# Antibody Fv designs against ATP synthase epsilon chain

The target is the ATP synthase epsilon chain of *Chromobacterium violaceum*.

Target sequence: MSKMRVEVVSTEQLIFSGEAEFVVAPATEGEIGVYPQHVPLLTRIKPGVLRLKVPGTKEEVLVAVSGGMMEVQPSLITVLADTAIRGEDLDEARANEAKRAAEDALKHATDDMSTAKAHAALAVAIAELKTLDYLKKRAH

Starting Fv, numbered sequentially along each chain: VH: QVQLVQSGAEVKKPGASVKVSCKAFGYIFIVDYIHWVRQAPGQGLEWVGWIRPKNGKTNYAQKFQGRVTMTRDTSISTAYMELSRLRSDDTAVYYCARGTQAGGYFEIWGQGTMVTVSS VL: DIQMTQSPSSVSASVGDRVTIACRASESIDDALNWYQQRPGKAPQLLIYAASYLQSGVPSRFSGSGSGTDFTLTINSLQPEDFATYYCQQYYNGRATFGGGTKLEIK

Predicted structure:
Amino acid sequence: MSKMRVEVVSTEQLIFSGEAEFVVAPATEGEIGVYPQHVPLLTRIKPGVLRLKVPGTKEEVLVAVSGGMMEVQPSLITVLADTAIRGEDLDEARANEAKRAAEDALKHATDDMSTAKAHAALAVAIAELKTLDYLKKRAH
Amino acid sequence: QVQLVQSGAEVKKPGASVKVSCKAFGYIFIVDYIHWVRQAPGQGLEWVGWIRPKNGKTNYAQKFQGRVTMTRDTSISTAYMELSRLRSDDTAVYYCARGTQAGGYFEIWGQGTMVTVSS
Amino acid sequence: DIQMTQSPSSVSASVGDRVTIACRASESIDDALNWYQQRPGKAPQLLIYAASYLQSGVPSRFSGSGSGTDFTLTINSLQPEDFATYYCQQYYNGRATFGGGTKLEIK
């Protein structure tokens, strides 16, 4: 099996830096799978789950991403996430509370700025809950 | 350049506790797993558990549940393993090792810390 | 926890020999099996990861194979520096397990 380098960063921190045998990303045009030696590609990421198959463990690494960009090169994938958090760092109670808070903010938004902020918060919460759901399903 | 440096050898009496440190150099400490592995004299390798420095979450081998505590101080890139209620069969070299960001394999190992438990 | 059974526990061989070491998992671990070499008095060193990837700097006479539950480490044309103890290791469900080790001794 071949491998490639993957870097996942947000504006504030390094999220993942290591090897992967494949990556599955929530691209805006649909879910995209990337294997080593893929042709160059640049795509937008929508809220969802980034999945990394890392050599030396059976389980995939999961990253909740709220949006961003993914650049693919034959031996390197770079994800510049708006926000991102690893699945093992998630807290389900916090993610559910964040979703409820974002939904409440949308109901009470009175202008374009408060509406955009509420939508951004909701994107984060949805990505986190999708990632948690994936982890639960994988356990069975 | 990348290395893990552990605290020095310890001699303890049965019933005591020991705390071993593992300081990381040359990489971003919070994104990887730190594993602890021990080896009694003349014996094989035994996994003790891991800590994820980013959030402090831990996972311990069943054998060590209730006796081991793993912590970290991200400000000084240091992981700790504390083993309590020591017995003579806890005499071993204790290694820290850097796992992958999926936890997997151990590419970088500390030099080991000999812990001797005797009366 | 997944049990790792490693065999043989020891093997005597001569320089130039071909040696095969086996590791069996108590349940399928796909290809998530790693091999370490430990020389006396030293920390273990990663040799092979994910069943068959050679770690950087490891000589090509080392190879790994297997998938599921049965794995092998092969050393072709044994060299003096290869006399050491070898361990397999798995990582699944957030937990690691080592095999019991195989001591490779000079005949």
């Amino acid at each position: 099996m071949s491998k490639m380098r993957v870097e996942v960063v947000s504006t504030e921190q390094l999220i993942f830096s290591g090897e992967a045998e494949f990556v599955v990303a929530p691209a805006t045009e649909g879910e995209i799978g990337v294997y080593p030696q893929h042709v160059p590609l640049l795509t937008r990421i929508k809220p969802g789950v980034l999945r990394l198959k890392v050599p030396g463990t059976k389980e995939e690494v999961l990253v909740a991403v709220s949006g961003g960009m993914m650049e693919v090169q034959p031996s390197l994938i770079t994800v510049l996430a708006d926000t991102a958090i690893r699945g093992e760092d998630l807290d389900e109670a916090r993610a559910n509370e964040a979703k409820r808070a974002a939904e409440d903010a949308l109901k009470h938004a009175t202008d374009d700025m408060s509406t955009a902020k509420a939508h951004a918060a909701l994107a984060v919460a949805i990505a986190e809950l999708k990632t948690l759901d994936y982890l639960k399903k994988r356990a069975h | 350049q990348v290395q893990l440096v552990q605290s020095g050898a310890e001699v303890k009496k049965p019933g005591a506790s020991v705390k071993v440190s593992c300081k990381a150099f040359g990489y971003i400490f919070i994104v990887d797993y730190i594993h602890w592995v021990r080896q009694a004299p003349g014996q094989g390798l035994e996994w003790v558990g891991w800590i994820r420095p980013k959030n402090g979450k831990t996972n311990y081998a069943q054998k060590f549940q209730g006796r081991v505590t793993m912590t970290r101080d991200t400000s000084i890139s240091t992981a700790y393993m504390e083993l309590s209620r020591l017995r003579s069969d806890d005499t071993a070299v204790y290694y820290c090792a850097r796992g992958t960001q999926a936890g997997g394999y151990f590419e970088i190992w500390g030099q080991g810390t000999m812990v001797t438990v005797s009366s | 926890d997944i049990q790792m059974t490693q065999s043989p526990s020891s093997v005597s061989a001569s320089v130039g020999d071909r040696v095969t070491i086996a590791c069996r998992a108590s349940e399928s671990i796909d290809d998530a099996l790693n091999w370490y070499q430990q020389r006396p008095g030293k920390a273990p060193q990663l040799l092979i990861y994910a069943a068959s990837y050679l770690q950087s700097g490891v000589p090509s006479r080392f190879s790994g194979s297997g998938s599921g539950t049965d794995f092998t480490l092969t050393i072709n044309s044994l060299q003096p520096e290869d006399f050491a103890t070898y361990y397999c290791q798995q990582y699944y469900n957030g937990r690691a397990t080592f095999g019991g080790g195989t001591k490779l001794e000079i005949k």

All structures and binding effects here are predicted; none are measured.

## CDR-H2 and the target's acidic helix

How would you characterise the binding outcome of H:R52→K? Predicted binding is greatly impaired relative to the baseline, the best design so far. H: and L: mark the antibody's heavy and light chains, and unprefixed residues are the target's. H:R52 lies against E88 and forms salt bridges with E88 and D89, despite the nearby positive R86. Lysine keeps the charge, yet the complex cannot be placed reliably. Arginine's broad guanidinium group is probably needed to engage both acids.

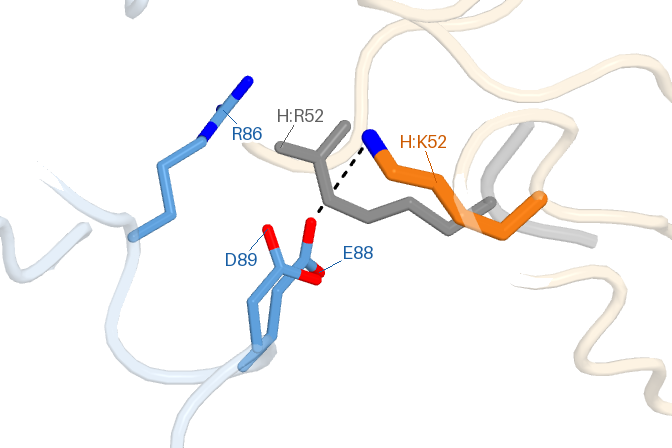
H:R52→K near R86, E88 and D89, with the old side chain gray, the new one orange and target residues blue. Dashes in these pictures mark polar contacts in a single prediction; the discussion ignores those that don't recur across predictions.

Does H:K57→F hurt binding? Yes, the predicted loss is large. H:K57 hydrogen-bonds to the backbone of E88, which a phenylalanine side chain cannot do. The lost bond is a plausible cause, though this design has no dependable structure to confirm it.

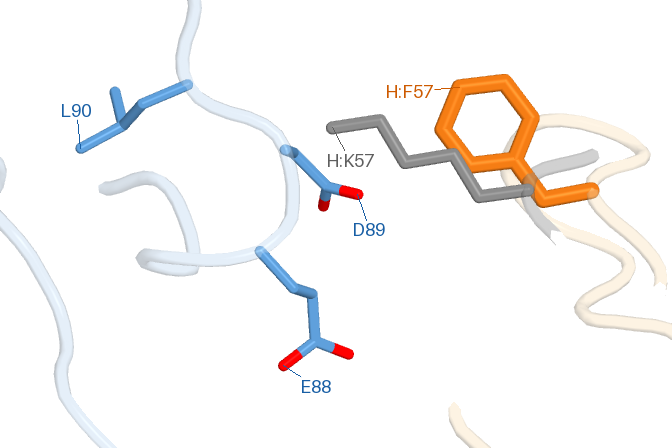
H:K57→F near the target's E88, D89 and L90.

## The first loop of each chain

How does L:N34→L rate: helpful, harmful or neutral? It is predicted to be very harmful. L:N34, in CDR-L1, has no persistent target contact, and the leucine design's binding mode is uncertain, so contacts do not explain the result. The asparagine may support the shape of neighbouring loops.

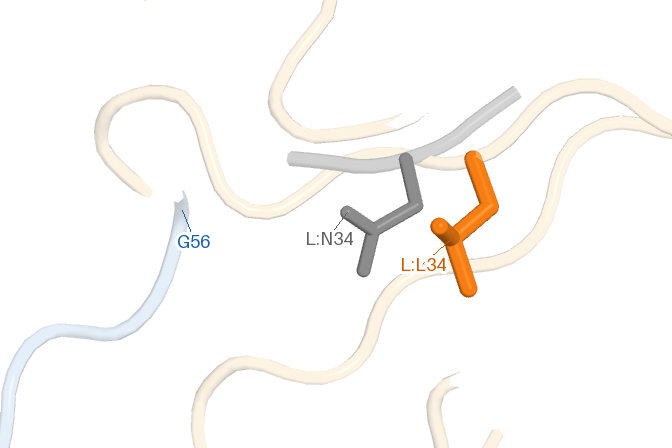
L:N34→L, shown with the target's G56.

If you try H:V31→I, what outcome do you anticipate? An improvement in predicted binding, and this design becomes the baseline. Both residues rest against the target's L14 from CDR-H1. Isoleucine keeps valine's branching and adds one carbon, which may fit this hydrophobic strand residue more snugly.

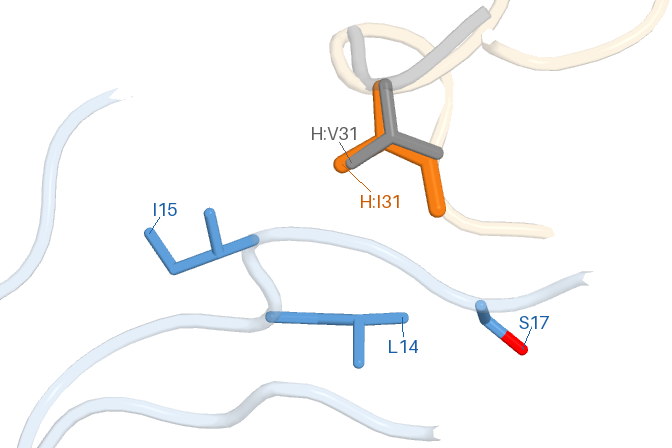
H:V31→I beside the target's L14, I15 and S17.

## The tyrosines and the surface around E21

Would H:Y33→W + L:Y53→T be preferred over the baseline? No, the baseline is predicted to bind far better. In CDR-H1, tryptophan trades a hydrogen bond to E88 for packing against R86 and E88. In CDR-L2, L:Y53 lies against K3 and P55 and hydrogen-bonds to E21, whereas threonine only grazes K3. New contacts of L:A32 with T57 and L:Y49 with P55 apparently do not compensate. Either mutation, or both, could be responsible.

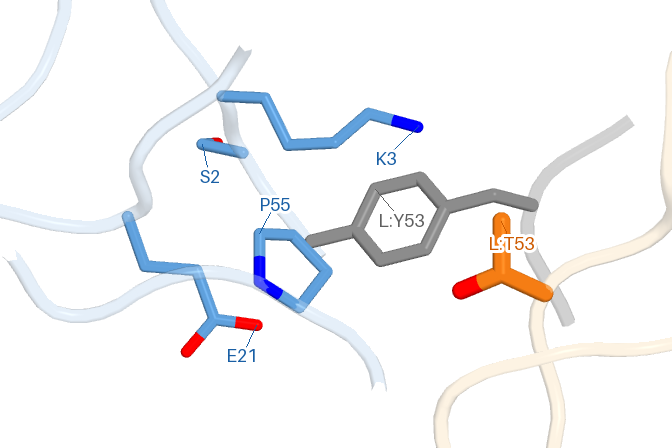
L:Y53→T near the target's S2, K3, E21 and P55.

How would you characterise L:Y53→W? Modelled binding is severely impaired, and no convincing complex emerges. Tryptophan is still aromatic, but it is bulkier and lacks the hydroxyl. The site formed by K3, P55 and E21 seems to need tyrosine's particular size and hydrogen-bond geometry.

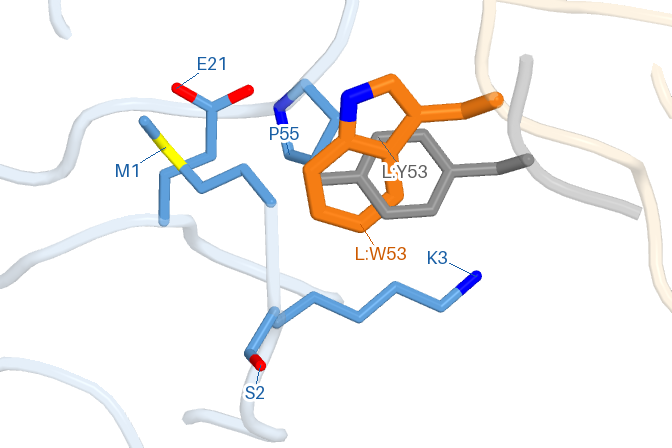
L:Y53→W near the target's M1, S2, K3, E21 and P55.

Does L:D31→T hurt binding? No, predicted binding is essentially unchanged, and the baseline stays. Threonine removes a negative charge near E21 and just brushes G56. Elsewhere, L:Y91 gains contacts with P55 and G56, while H:Q101 picks up V54 but loses its hold on S17 and R86. These gains and losses may cancel.

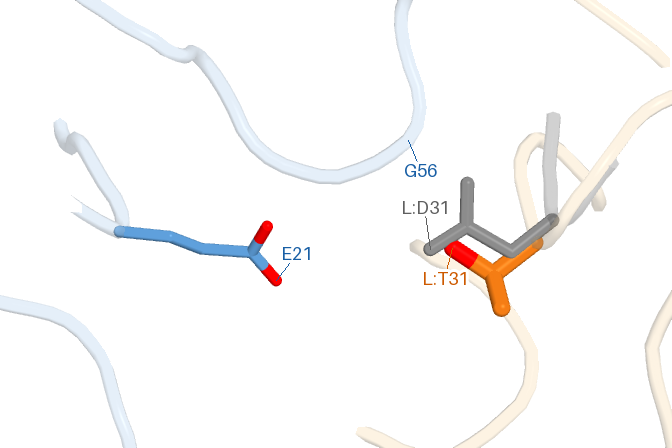
L:D31→T near the target's E21 and G56.

Is L:Y53→E helpful, harmful or neutral? It hurts computed binding badly, leaving the binding mode unresolved. Glutamate removes the ring that covers K3 and P55, and it would put a negative charge beside E21, probably turning a hydrogen bond into repulsion.

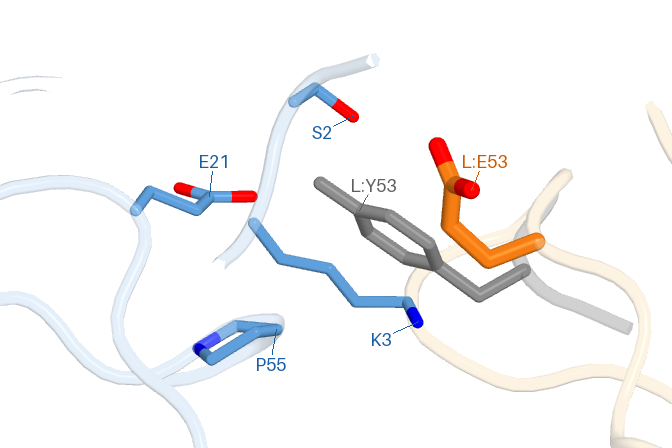
L:Y53→E laid onto the earlier design's pose, near the target's S2, K3, E21 and P55.

## The target's strand and the light-chain loops

What would you anticipate from H:I28→T + H:Q101→P? Predicted binding improves, and both mutations join the baseline. H:T28 retains only a trace of isoleucine's contact with the target's L14. In CDR-H3, proline gives up S17 but keeps the packing against F16 and the backbone hydrogen bond to R86. The backbone of H:I31 now bonds to R86 too. Proline may stiffen its loop in a useful shape, but neither mutation is tested alone.

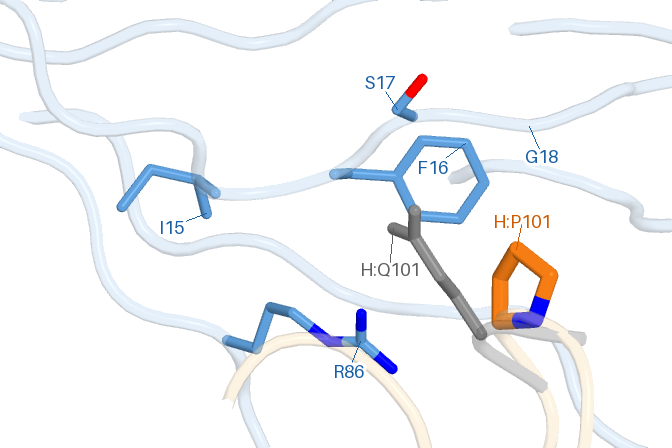
H:Q101→P near the target's I15, F16, S17, G18 and R86.

Would L:G94→N be preferred over the baseline? No, neither is expected to bind better, so glycine stays. This CDR-L3 position makes no lasting target contact with either residue, which may be why it tolerates the exchange.

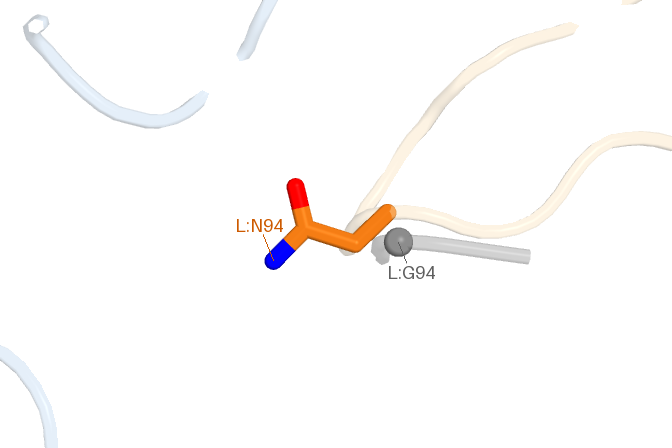
L:G94→N, with no target residue close enough to be drawn.

How would you describe the outcome of H:T28→K + L:Y53→L? Predicted binding is greatly impaired, with no trustworthy structure. Lysine brings a charge to a position that skims the target's hydrophobic L14. Leucine lacks the ring that meets M1, K3 and P55, and cannot reproduce tyrosine's hydrogen bonds to E21 and the M1 backbone. Earlier L:Y53 designs make leucine the likelier cause, though the two effects are not separated.

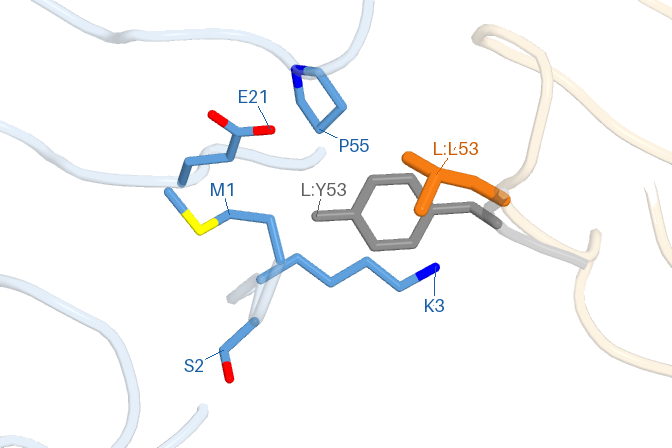
L:Y53→L near the target's M1, S2, K3, E21 and P55.

## CDR-L1 and CDR-H1 side chains

Does L:D31→L hurt binding? Yes, the prediction is far worse. Like threonine, leucine removes the charge near E21 and makes only glancing contact with G56, so these contacts do not explain their different outcomes. The position may prefer a small polar residue to a larger hydrophobic one with little to bury against.

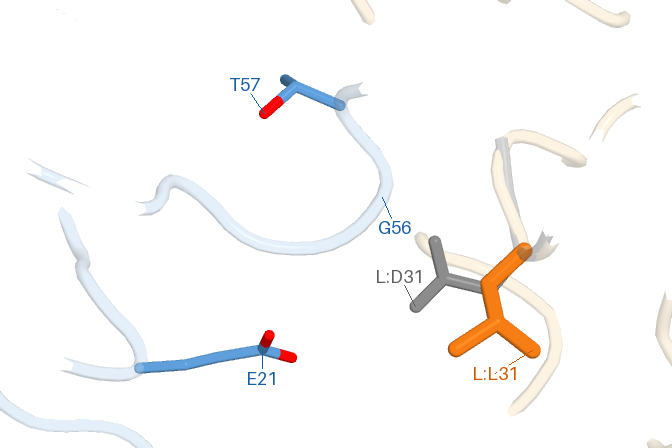
L:D31→L near the target's E21, G56 and T57.

How does H:I31→F rate: helpful, harmful or neutral? It hurts predicted binding. Phenylalanine extends the contact from the target's L14 to I15, F16 and S17, but the backbone hydrogen bond to R86 disappears. The ring may push the loop out of position. With valine also ranking below isoleucine, an intermediate size appears to fit best.

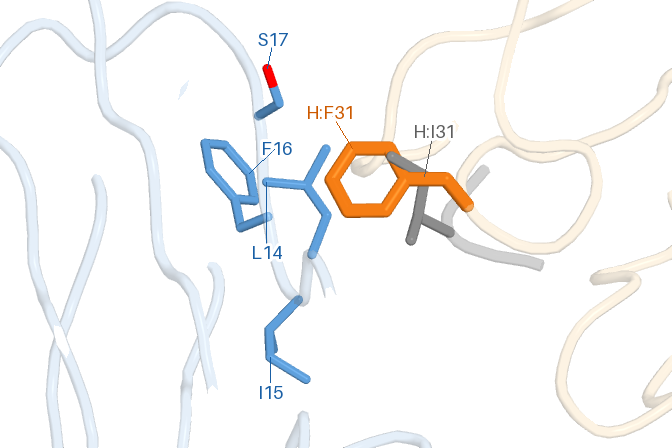
H:I31→F beside the target's L14, I15, F16 and S17.

If you try L:A32→Q, what do you anticipate? A steep decline in modelled binding. Alanine sits against G56, while glutamine also reaches T57 and K58. Touching more residues need not mean fitting better: glycine allows a close approach, and a long side chain may crowd this target loop.

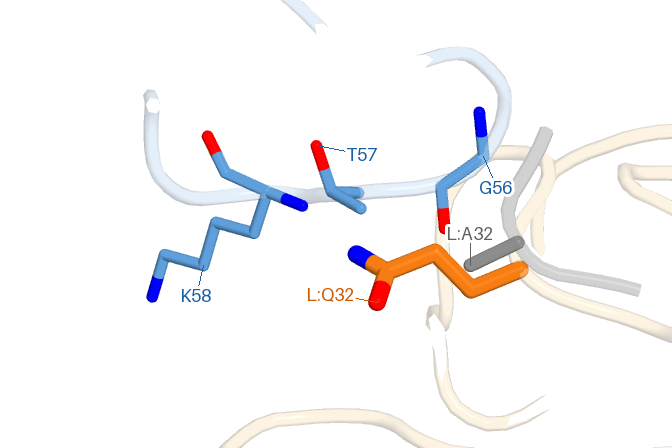
L:A32→Q near the target's G56, T57 and K58.

Would L:A32→E be preferred for engaging the target? No, the baseline is expected to bind far better. The design cannot be positioned with confidence, so its contacts are unknown. Glutamate and neutral glutamine both fare poorly, which suggests that bulk beside G56 is a problem regardless of charge.

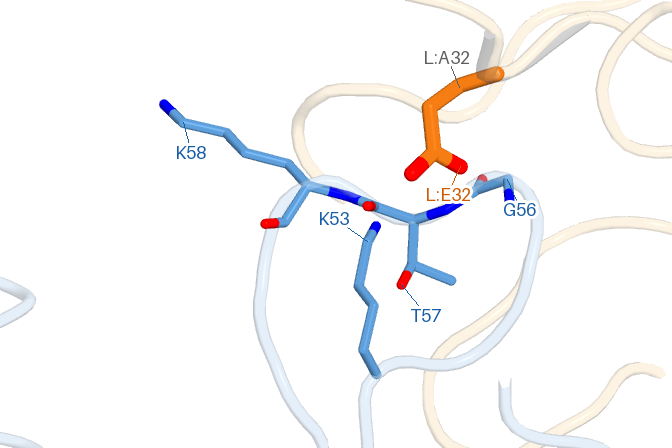
L:A32→E laid onto the earlier design's pose, near the target's K53, G56, T57 and K58.

How would you characterise H:I30→T? Predicted binding improves, and the mutation joins the baseline. Isoleucine scarcely reaches Q13, threonine has no persistent target contact, and H:A102 loses its packing against V54. The contacts therefore do not explain the gain. A small polar residue may simply suit this edge of CDR-H1 better.

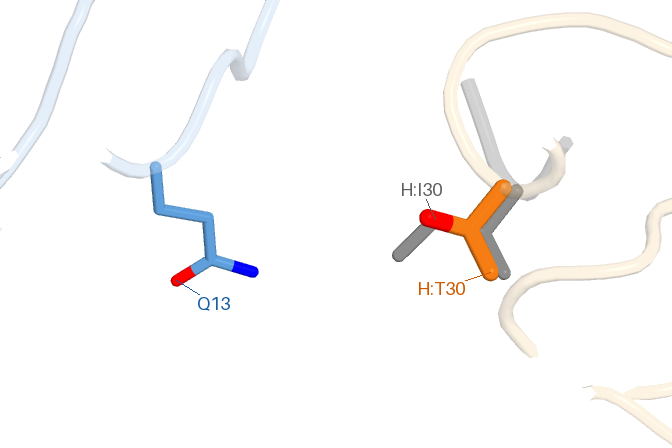
H:I30→T near the target's Q13.

## The whole interface

The best design carries H:I28→T + H:I30→T + H:V31→I + H:Q101→P. It is predicted to bind far better than the start, and its interface is modelled with confidence.

Its sequence: VH: QVQLVQSGAEVKKPGASVKVSCKAFGYTFTIDYIHWVRQAPGQGLEWVGWIRPKNGKTNYAQKFQGRVTMTRDTSISTAYMELSRLRSDDTAVYYCARGTPAGGYFEIWGQGTMVTVSS VL: DIQMTQSPSSVSASVGDRVTIACRASESIDDALNWYQQRPGKAPQLLIYAASYLQSGVPSRFSGSGSGTDFTLTINSLQPEDFATYYCQQYYNGRATFGGGTKLEIK

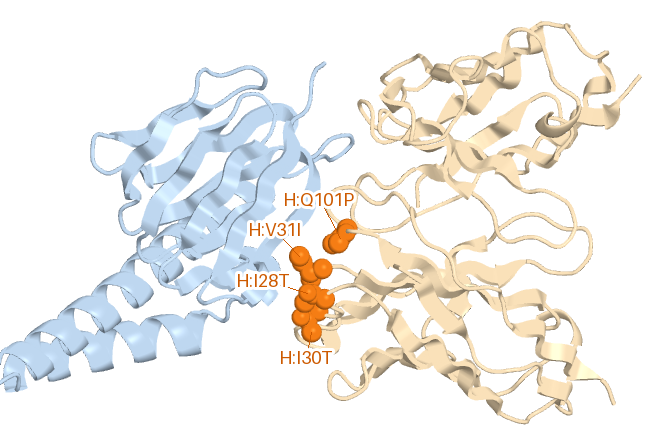
The whole complex, with the target pale blue, the binder pale orange and side chains that differ from the start as orange spheres.

At the acidic helix, the predictions favor charged and hydrogen-bonding side chains. H:R52 bridges E88 and D89, H:K57 bonds to the E88 backbone, and H:Y33, H:K54 and H:N55 add further contacts. Along the target's strand from L14 to S17, they favor a medium, branched hydrophobe, H:I31, whose backbone also bonds to R86. H:T30 and the pair H:T28 and H:P101 are favored too, perhaps for loop shape, since none is a steady contact in the best design.

On the light chain, the predictions favor L:Y53, whose ring and hydroxyl together serve M1, K3, E21 and P55, and a small residue, L:A32, near the G56 loop. L:Y49 and L:A50 also meet P55, while L:Y92 and L:N93 engage K58.

They argue against replacing L:Y53, swapping H:R52 for lysine, enlarging L:A32 or H:I31, and putting bulky hydrophobes in place of H:K57, L:D31 or L:N34.